# Mutating a minibinder against 6-carboxy-5,6,7,8-tetrahydropterin synthase

The target was bacterial 6-carboxy-5,6,7,8-tetrahydropterin synthase, an enzyme of queuosine biosynthesis.

Target sequence: MYALTVRTSFAAAHRLLEYDGNCERLHGHNWQVEVTVESPTLDERGIALDFRIIKASLNGLLSRFDHRYMNEVPPFDGLNPSSENLARHLYEEMGKSVPPPARVSRVTVWESDDARAEYSRPA

Its binding site included strand residues Ala11 to Ala13 and His27 to Asn30, loop residues Arg15, Leu26 and Asp66 to Tyr69, and the helical Glu72. A 68-residue minibinder faced this surface with two helices and the loop between them.

Starting binder sequence: GPSLFDAGGSDDDRDARIVVQIIMRHLRRHRGRVSPELLEVVRELRRDYADYLSDDERRELERVLRRN

Co-folded model of the target and the binder:
């Protein structure tokens, strides 16, 4: 199994709803995002998938959130914009861009140097 | 009440400027009517982030509030 990881960043502001329905204060982060793609095979050039394709797809997806108030950007206009929900959303959307036999295996988002959330599914 | 923080170079000051920059850019790119939720963000920025706003940024927030 071959694993390829692409890392990039974006900046966004968000506000989390608390369990009692109250909102937290407005927060901003420079998010670091890692996407890992796995493939069982290489092509005739010894390449599993071009890193530039992965990074272009990821940057295209993140451009919707970059320098935005996330609570107004779908799906976060109806879903709490937590790091966990962001990681899952990016996992699902990146999965649409990765052709078989490759697949997205995990997405990791760092909301700070010390805190991350990760979403994955077993193969 | 005011959170306290120390003079110069703190992560809180850098974080506050990031929030201001993001919201100002969001407002410039925003199309259509400003929602009640976004108006609350604008009021919060003017009230709680005042020390981090430029004069131009403060005037832009005031324009948004007058329009809505």
């Amino acid at each position: 199994m071959y694993a390829l990881t692409v890392r990039t960043s974006f900046a966004a502001a968000h506000r989390l709803l608390e369990y009692d329905g109250n909102c937290e204060r407005l927060h901003g982060h420079n998010w670091q995002v890692e996407v890992t793609v796995e493939s069982p095979t290489l092509d005739e050039r010894g390449i599993a998938l071009d890193f530039r394709i992965i990074k272009a797809s990821l940057n295209g997806l993140l451009s919707r959130f970059d320098h935005r108030y996330m609570n107004e950007v779908p799906p976060f206009d109806g879903l709490n914009p937590s790091s966990e929900n962001l990681a899952r959303h990016l996992y699902e959307e990146m999965g649409k861009s990765v052709p078989p036999p490759a697949r997205v295996s995990r997405v990791t988002v760092w909301e700070s140097d010390d805190a991350r959330a990760e979403y994955s599914r077993p193969a | 009440g005011p959170s306290l923080f120390d003079a110069g170079g703190s992560d809180d000051d850098r974080d506050a400027r990031i929030v201001v920059q993001i919201i100002m850019r969001h407002l410039r790119r925003h199309r259509g009517r400003v929602s009640p939720e976004l108006l609350e963000v604008v009021r919060e920025l003017r009230r709680d982030y005042a020390d981090y706003l430029s004069d131009d940024e403060r005037r832009e927030l005031e324009r948004v509030l007058r329009r809505n």

All structures and outcomes here were computed, with a score for the predicted interface standing in for laboratory measurement. Each design was compared with its parent, the best design up to that point. Mutations always refer to the binder.

## H26Q

His26, in the binder's first helix, packed against target Arg68 and Tyr69 and hydrogen-bonded to Arg68, Glu72 and the Tyr69 backbone. With glutamine in its place, computed binding went up, and this design became the parent.

Gln26 still lay against Arg68 and kept the bonds to Glu72 and the Tyr69 backbone. Its flexible, neutral amide may fit these partners more easily than a ring, although the contacts, several of which disappeared, do not explain the gain.

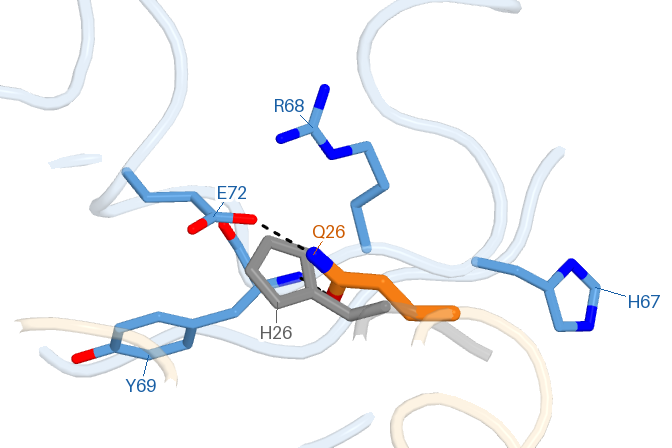
H26Q beside target Arg68, Tyr69 and Glu72, with the old side chain gray, the new one orange and target residues blue. These views use one predicted model apiece and draw its polar contacts as dashes; only those that persist from model to model count as bonds in the text.

## S35V

Ser35, in the binder's connecting loop, hydrogen-bonded to target Glu72. The valine design ranked lower than the parent. Lacking a hydroxyl, Val35 only grazed Glu72, and the missing bond was the likely cost.

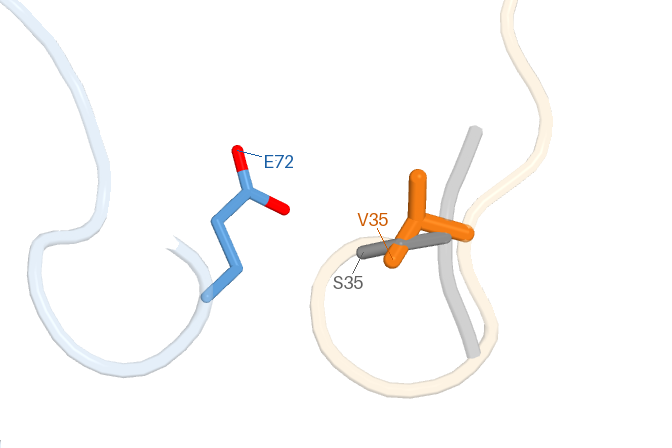
S35V beside target Glu72.

## S35T

The same serine, with its bond to target Glu72, was next changed to threonine. The prediction was about level with the parent, so serine stayed. Thr35 preserved the bond. Because threonine and valine are similar in shape, the pair suggests that the hydroxyl mattered and a branched side chain was tolerable.

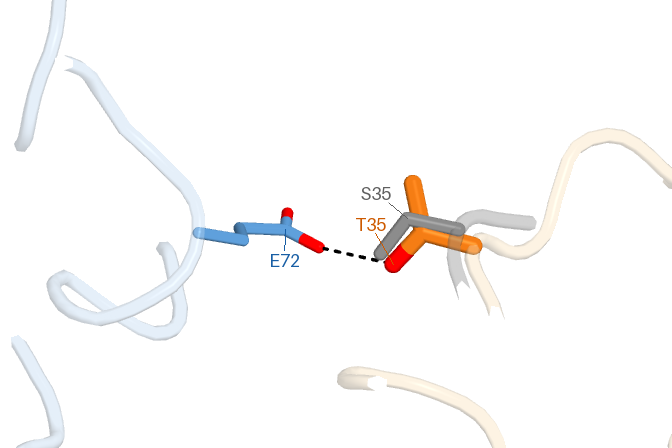
S35T beside target Glu72.

## Q26E

Binder Gln26, which touched target Arg68 and bonded to Glu72 and the Tyr69 backbone, was replaced by glutamate. This mutation was predicted to destabilize the complex.

Glu26 formed a salt bridge with Arg68 but brought negative charge close to Glu72. The binder shifted, losing packing against target Ala11, His27 and Gly28. Repulsion, where there had been a hydrogen bond, probably outweighed the new bridge.

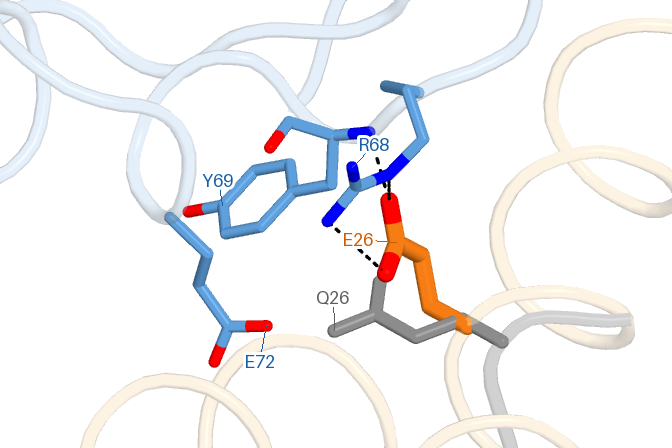
Q26E near target Arg68, Tyr69 and Glu72, with the old binder laid onto the new pose.

## H30I, S35T and E44D

In the parent, His30 brushed target Arg68, Ser35 bonded to Glu72, and Glu44 of the second helix paired with target Arg15 while resting on Leu26. The triple mutant came out behind in the prediction.

Ile30 made no steady contact, Thr35 kept its bond, and the shorter Asp44 held the salt bridge but no longer packed against Leu26. Since S35T alone was neutral, suspicion falls on the other two mutations, which were not separated.

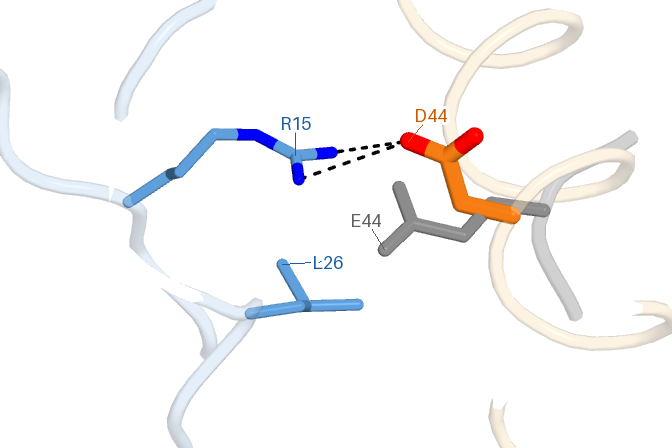
E44D beside target Arg15 and Leu26.

## R25S, Q26S and E44Y

Binder Arg25 lay against target His67, Gln26 spanned Arg68, Tyr69 and Glu72, and Glu44 paired with Arg15. Mutating all three gave a design far inferior by the score.

Ser25 lost steady contact, Ser26 kept only the Glu72 bond, and uncharged Tyr44 scarcely reached Arg15. The pose also moved. The losses plausibly added up, but their individual shares are unknown.

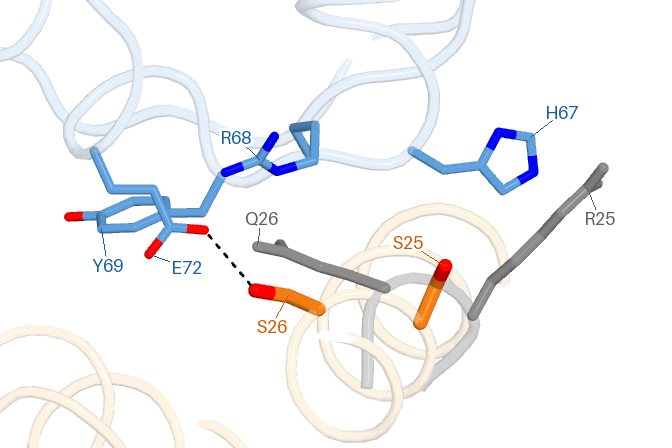
Q26S and R25S near target His67, Arg68, Tyr69 and Glu72.

## L38H

Leu38, in the binder's second helix, made only slight contact with target Tyr69 and Glu72. With histidine there, computed binding went down sharply.

No reliable pose emerged, so new contacts could not be assigned. The leucine may support the packing of the binder's own helices, a role poorly suited to a polar ring, but this is conjecture.

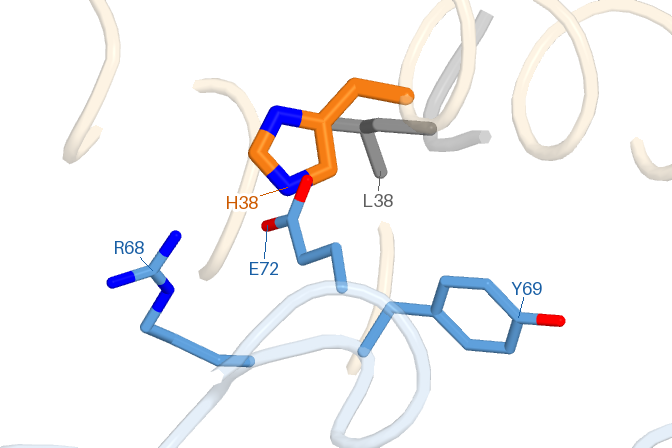
L38H near target Arg68, Tyr69 and Glu72, with the variant laid onto the parent's pose.

## V19I, E37R and V41A

Binder Val19 packed against target Leu26 and His27, Glu37 against Tyr69, and Val41 against Leu26 and Tyr69. The design combining these mutations ranked lower.

Ile19 and Ala41 kept the same partners, while Arg37 formed a salt bridge with target Glu72 and reached the backbones of Asn71 and Asp77. However, the binder shifted, Ile18 leaving target Gly28 and Ile22 leaving Ala11 and Ala12. That lost strand packing may have been the cost, though no single mutation can be blamed.

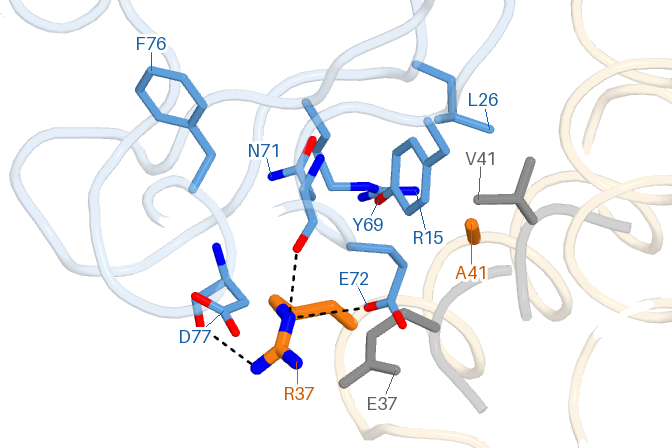
E37R and V41A among target Leu26, Tyr69, Asn71, Glu72 and Asp77.

## I22V

Ile22, in the binder's first helix, sat against target Ala11, Ala12, Ala13, His67 and Arg68. Trimming it to valine was predicted to stabilize the complex, and the mutation was carried forward.

Val22 retained all those partners. Nearby, binder Asp15 gained packing against target His27, and Ile18 against His29. Removing one carbon probably let the helix settle more closely onto the strands.

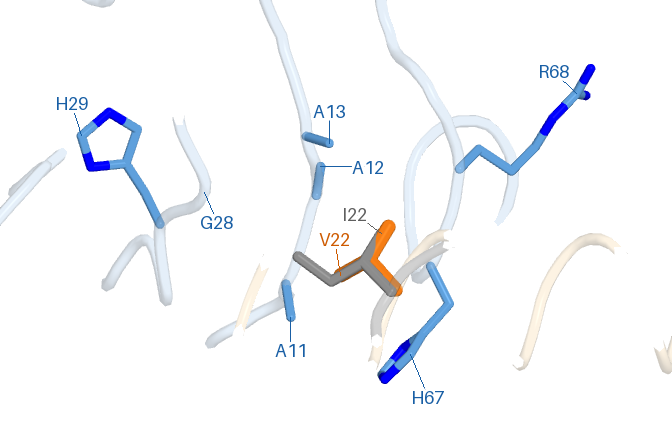
I22V against target Ala11 to Ala13, His67 and Arg68.

## R14E, R25K and Q26V

Binder Arg14 had no steady partner, Arg25 touched target His67, and Gln26 bonded to Glu72 and the Tyr69 backbone. This combination was inferior by the score.

Glu14 grazed target Asn30 and Lys25 still met His67. Val26 packed against Arg68 but could form neither hydrogen bond, and the bond from binder Ser35 to Glu72 also vanished. These polar losses are a plausible cause, although Q26V was not tested alone.

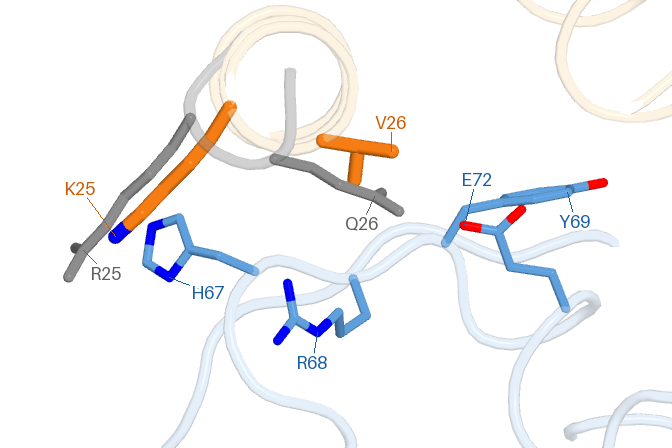
Q26V and R25K near target His67, Arg68, Tyr69 and Glu72.

## I18S

Ile18, in the binder's first helix, covered target Gly28 and His29. The serine design came out far behind in the prediction.

Ser18 hardly touched either residue, and binder Tyr49 lost its contacts with target Leu26. Glycine leaves the strand's backbone exposed, and a sizeable nonpolar side chain was probably needed to cover it.

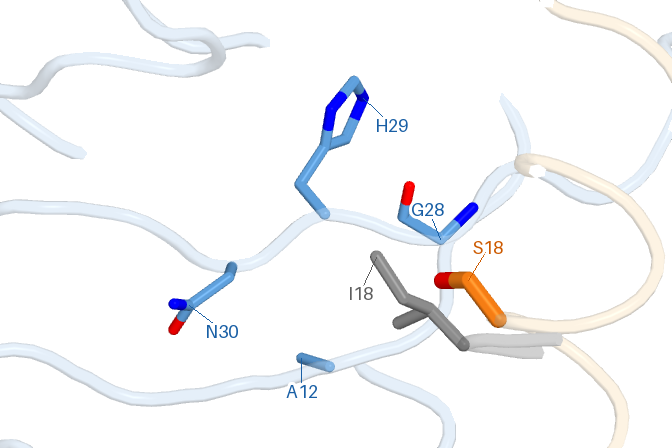
I18S beside target Gly28 and His29.

## G1N

Gly1, at the binder's N terminus, had no steady target contact in the parent. Asparagine left computed binding essentially unchanged and was not kept. It too found no lasting partner, as might be expected of a loose chain end.

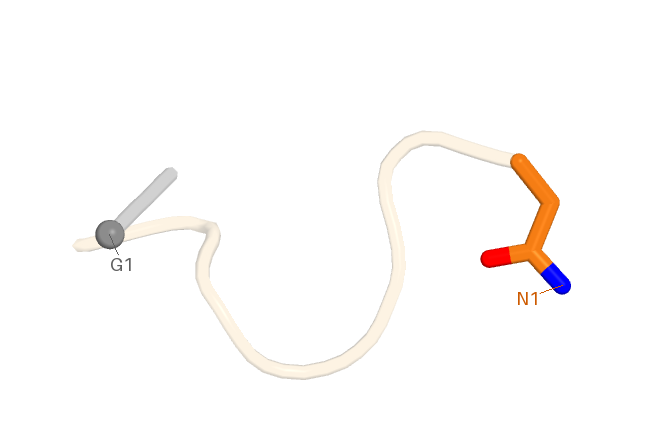
G1N, with the old binder laid onto the new pose and no target residue close enough to draw.

## S3G

Ser3, in the same terminal loop, also lacked a steady partner. The glycine design ranked alongside the parent, which was retained. Gly3 remained free of the target, so removing the side chain apparently cost nothing.

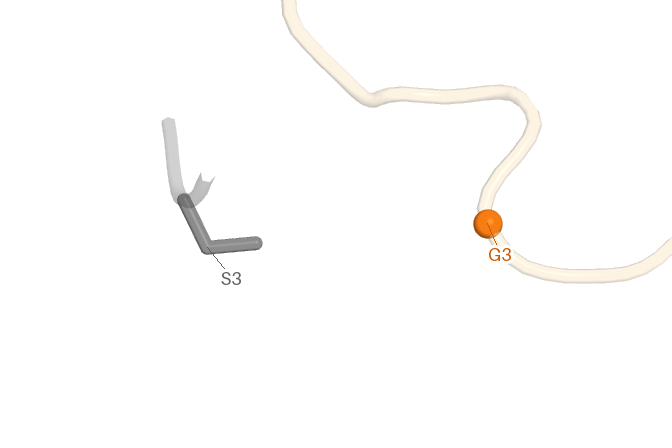
S3G, with the old binder laid onto the new pose and no target residue near enough to show.

## V19A, E37V and L38M

Binder Val19 packed against target Leu26 and His27, while Glu37 lightly touched Tyr69, and Leu38 both Tyr69 and Glu72. The three mutations together made little difference to the score and were not adopted.

Ala19 kept its partners, Val37 packed against Tyr69, and Met38 against Tyr69 and Glu72. Binder Val41 lost Leu26, and Asp15 rearranged its hydrogen bonds, so gains and losses may have cancelled. Methionine, unlike histidine, preserved the greasy character of position 38.

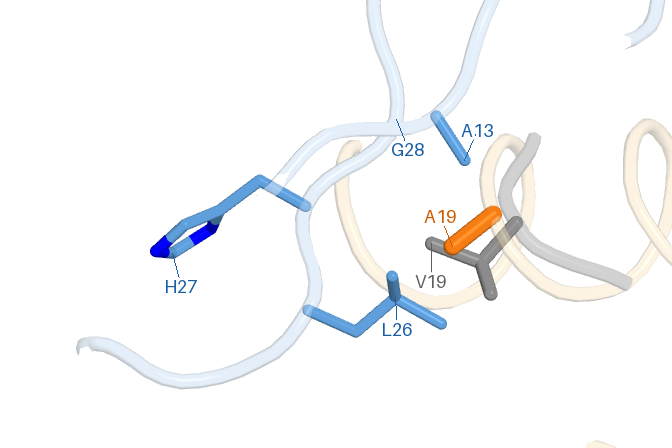
V19A beside target Leu26 and His27.

## Q21E, H30D and E37R

Binder Gln21 hydrogen-bonded to target His67, His30 had no steady contact, and Glu37 brushed Tyr69. The triple mutant was superior by the score and became the parent.

Glu21 gave up the His67 bond, but Asp30 formed a salt bridge with target Arg68. Arg37 bonded to the backbones of target Asn71 and Asp77, and binder Arg29 packed against His67 and Arg68. Better charge matching is a reasonable explanation, although no mutation was isolated and E37R had also appeared in a lower-ranking design.

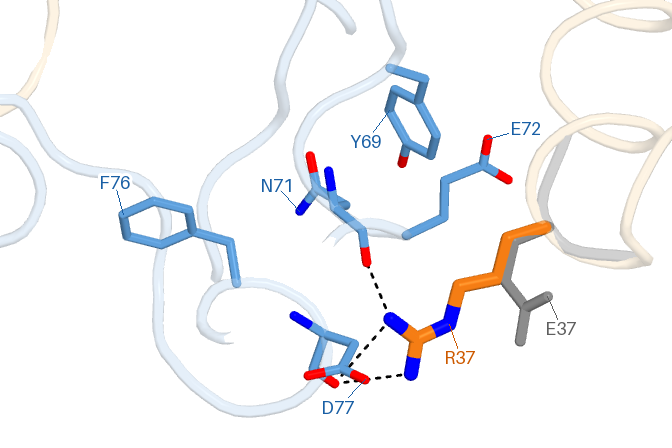
E37R near target Tyr69, Asn71, Glu72 and Asp77.

## S3D

In this parent, binder Ser3 just reached target Glu111. Computed binding held steady with aspartate, and serine was retained. Asp3 hydrogen-bonded to target His14 and His29 but approached Glu24 and Glu111, whose like charges may have offset the benefit.

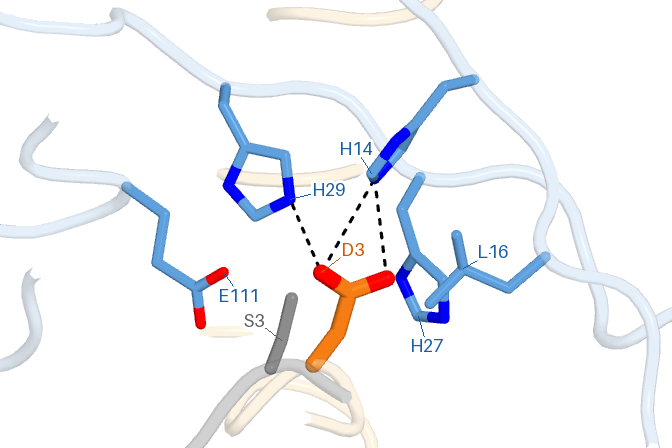
S3D among target His14, His27, His29 and Glu111.

## Q26R

Binder Gln26 still touched target Arg68 and bonded to Glu72 and the Tyr69 backbone. Arginine here was predicted to destabilize the complex.

Arg26 paired with Glu72 but placed positive charge beside Arg68. The Tyr69 backbone bond disappeared, as did the bridge from binder Asp30 to Arg68. The result mirrored Q26E: between opposite charges, either charged residue probably attracts one neighbor while repelling the other.

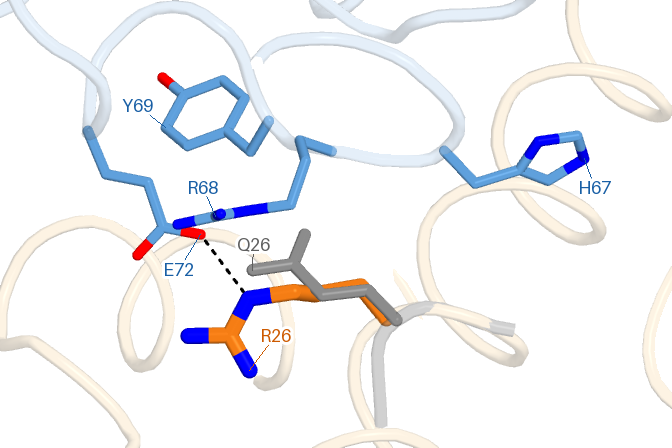
Q26R near target Arg68, Tyr69 and Glu72.

## V22Y

Binder Val22 rested on target Ala11 to Ala13, His67 and Arg68. Introducing tyrosine gave a design that ranked far lower.

Tyr22 reached Gly28 but lost Ala13 and Arg68, and binder Asp15 lost its bonds to target His27 and Gly28. The ring probably propped the helix away from the strands, consistent with valine having outranked isoleucine.

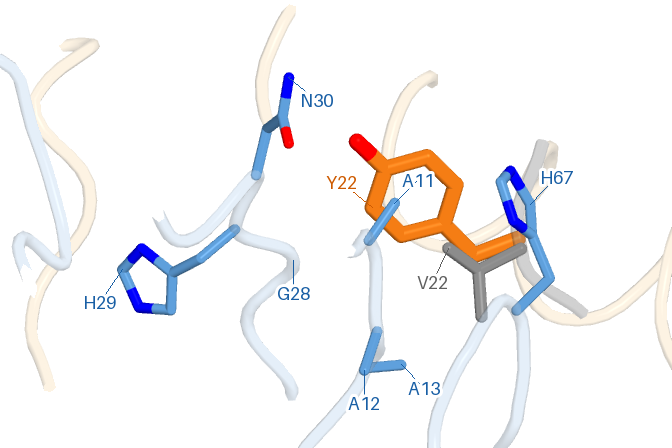
V22Y near target Ala11 to Ala13, Gly28 and His67.

## R37S

Binder Arg37 packed against target Asp77 and bonded to the backbones of Asn71 and Asp77. The serine design roughly tied with the parent in the prediction and did not replace it.

Ser37 only skimmed Tyr69 and Glu72, while binder Glu21 gained a bond to target His67 and Leu38 packed against Tyr69. The arginine's contacts thus seemed dispensable, hinting that the earlier gain owed more to Q21E, H30D or simply the removal of Glu37.

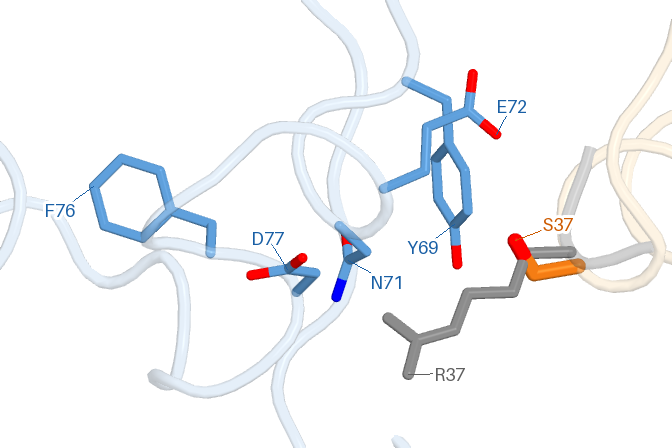
R37S near target Tyr69, Asn71, Glu72 and Asp77.

## The resulting design

The best design carried Q21E, I22V, H26Q, H30D and E37R. It ranked far higher than the starting binder, and its interface was predicted with confidence.

Final binder sequence: GPSLFDAGGSDDDRDARIVVEVIMRQLRRDRGRVSPRLLEVVRELRRDYADYLSDDERRELERVLRRN

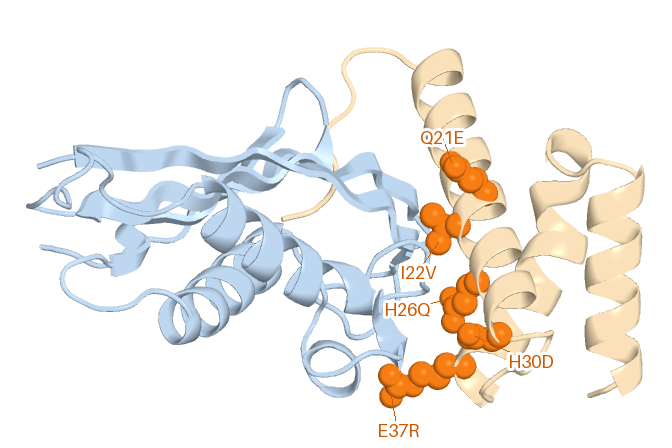
The final complex, with the target pale blue, the binder pale orange and side chains that differ from the start shown as orange spheres.

## What the target wants from a binder

The predictions favored a first helix seated closely on the target's strands. That meant a substantial nonpolar residue at binder position 18, over target Gly28 and His29, and a compact one at 22, against Ala11 to Ala13. Serine at 18 and tyrosine at 22 were both heavily penalized.

Around target Arg68 and Glu72, they favored a neutral amide at binder position 26, where either charge should be avoided, and a hydroxyl at 35. An acid at 30 facing Arg68, and Glu44 facing Arg15, have support only from combined mutations.

Position 38 appeared to need a nonpolar side chain, with histidine strongly disfavored. Position 37 and the N terminus were tolerant, and extra contacts there did not by themselves raise predicted binding.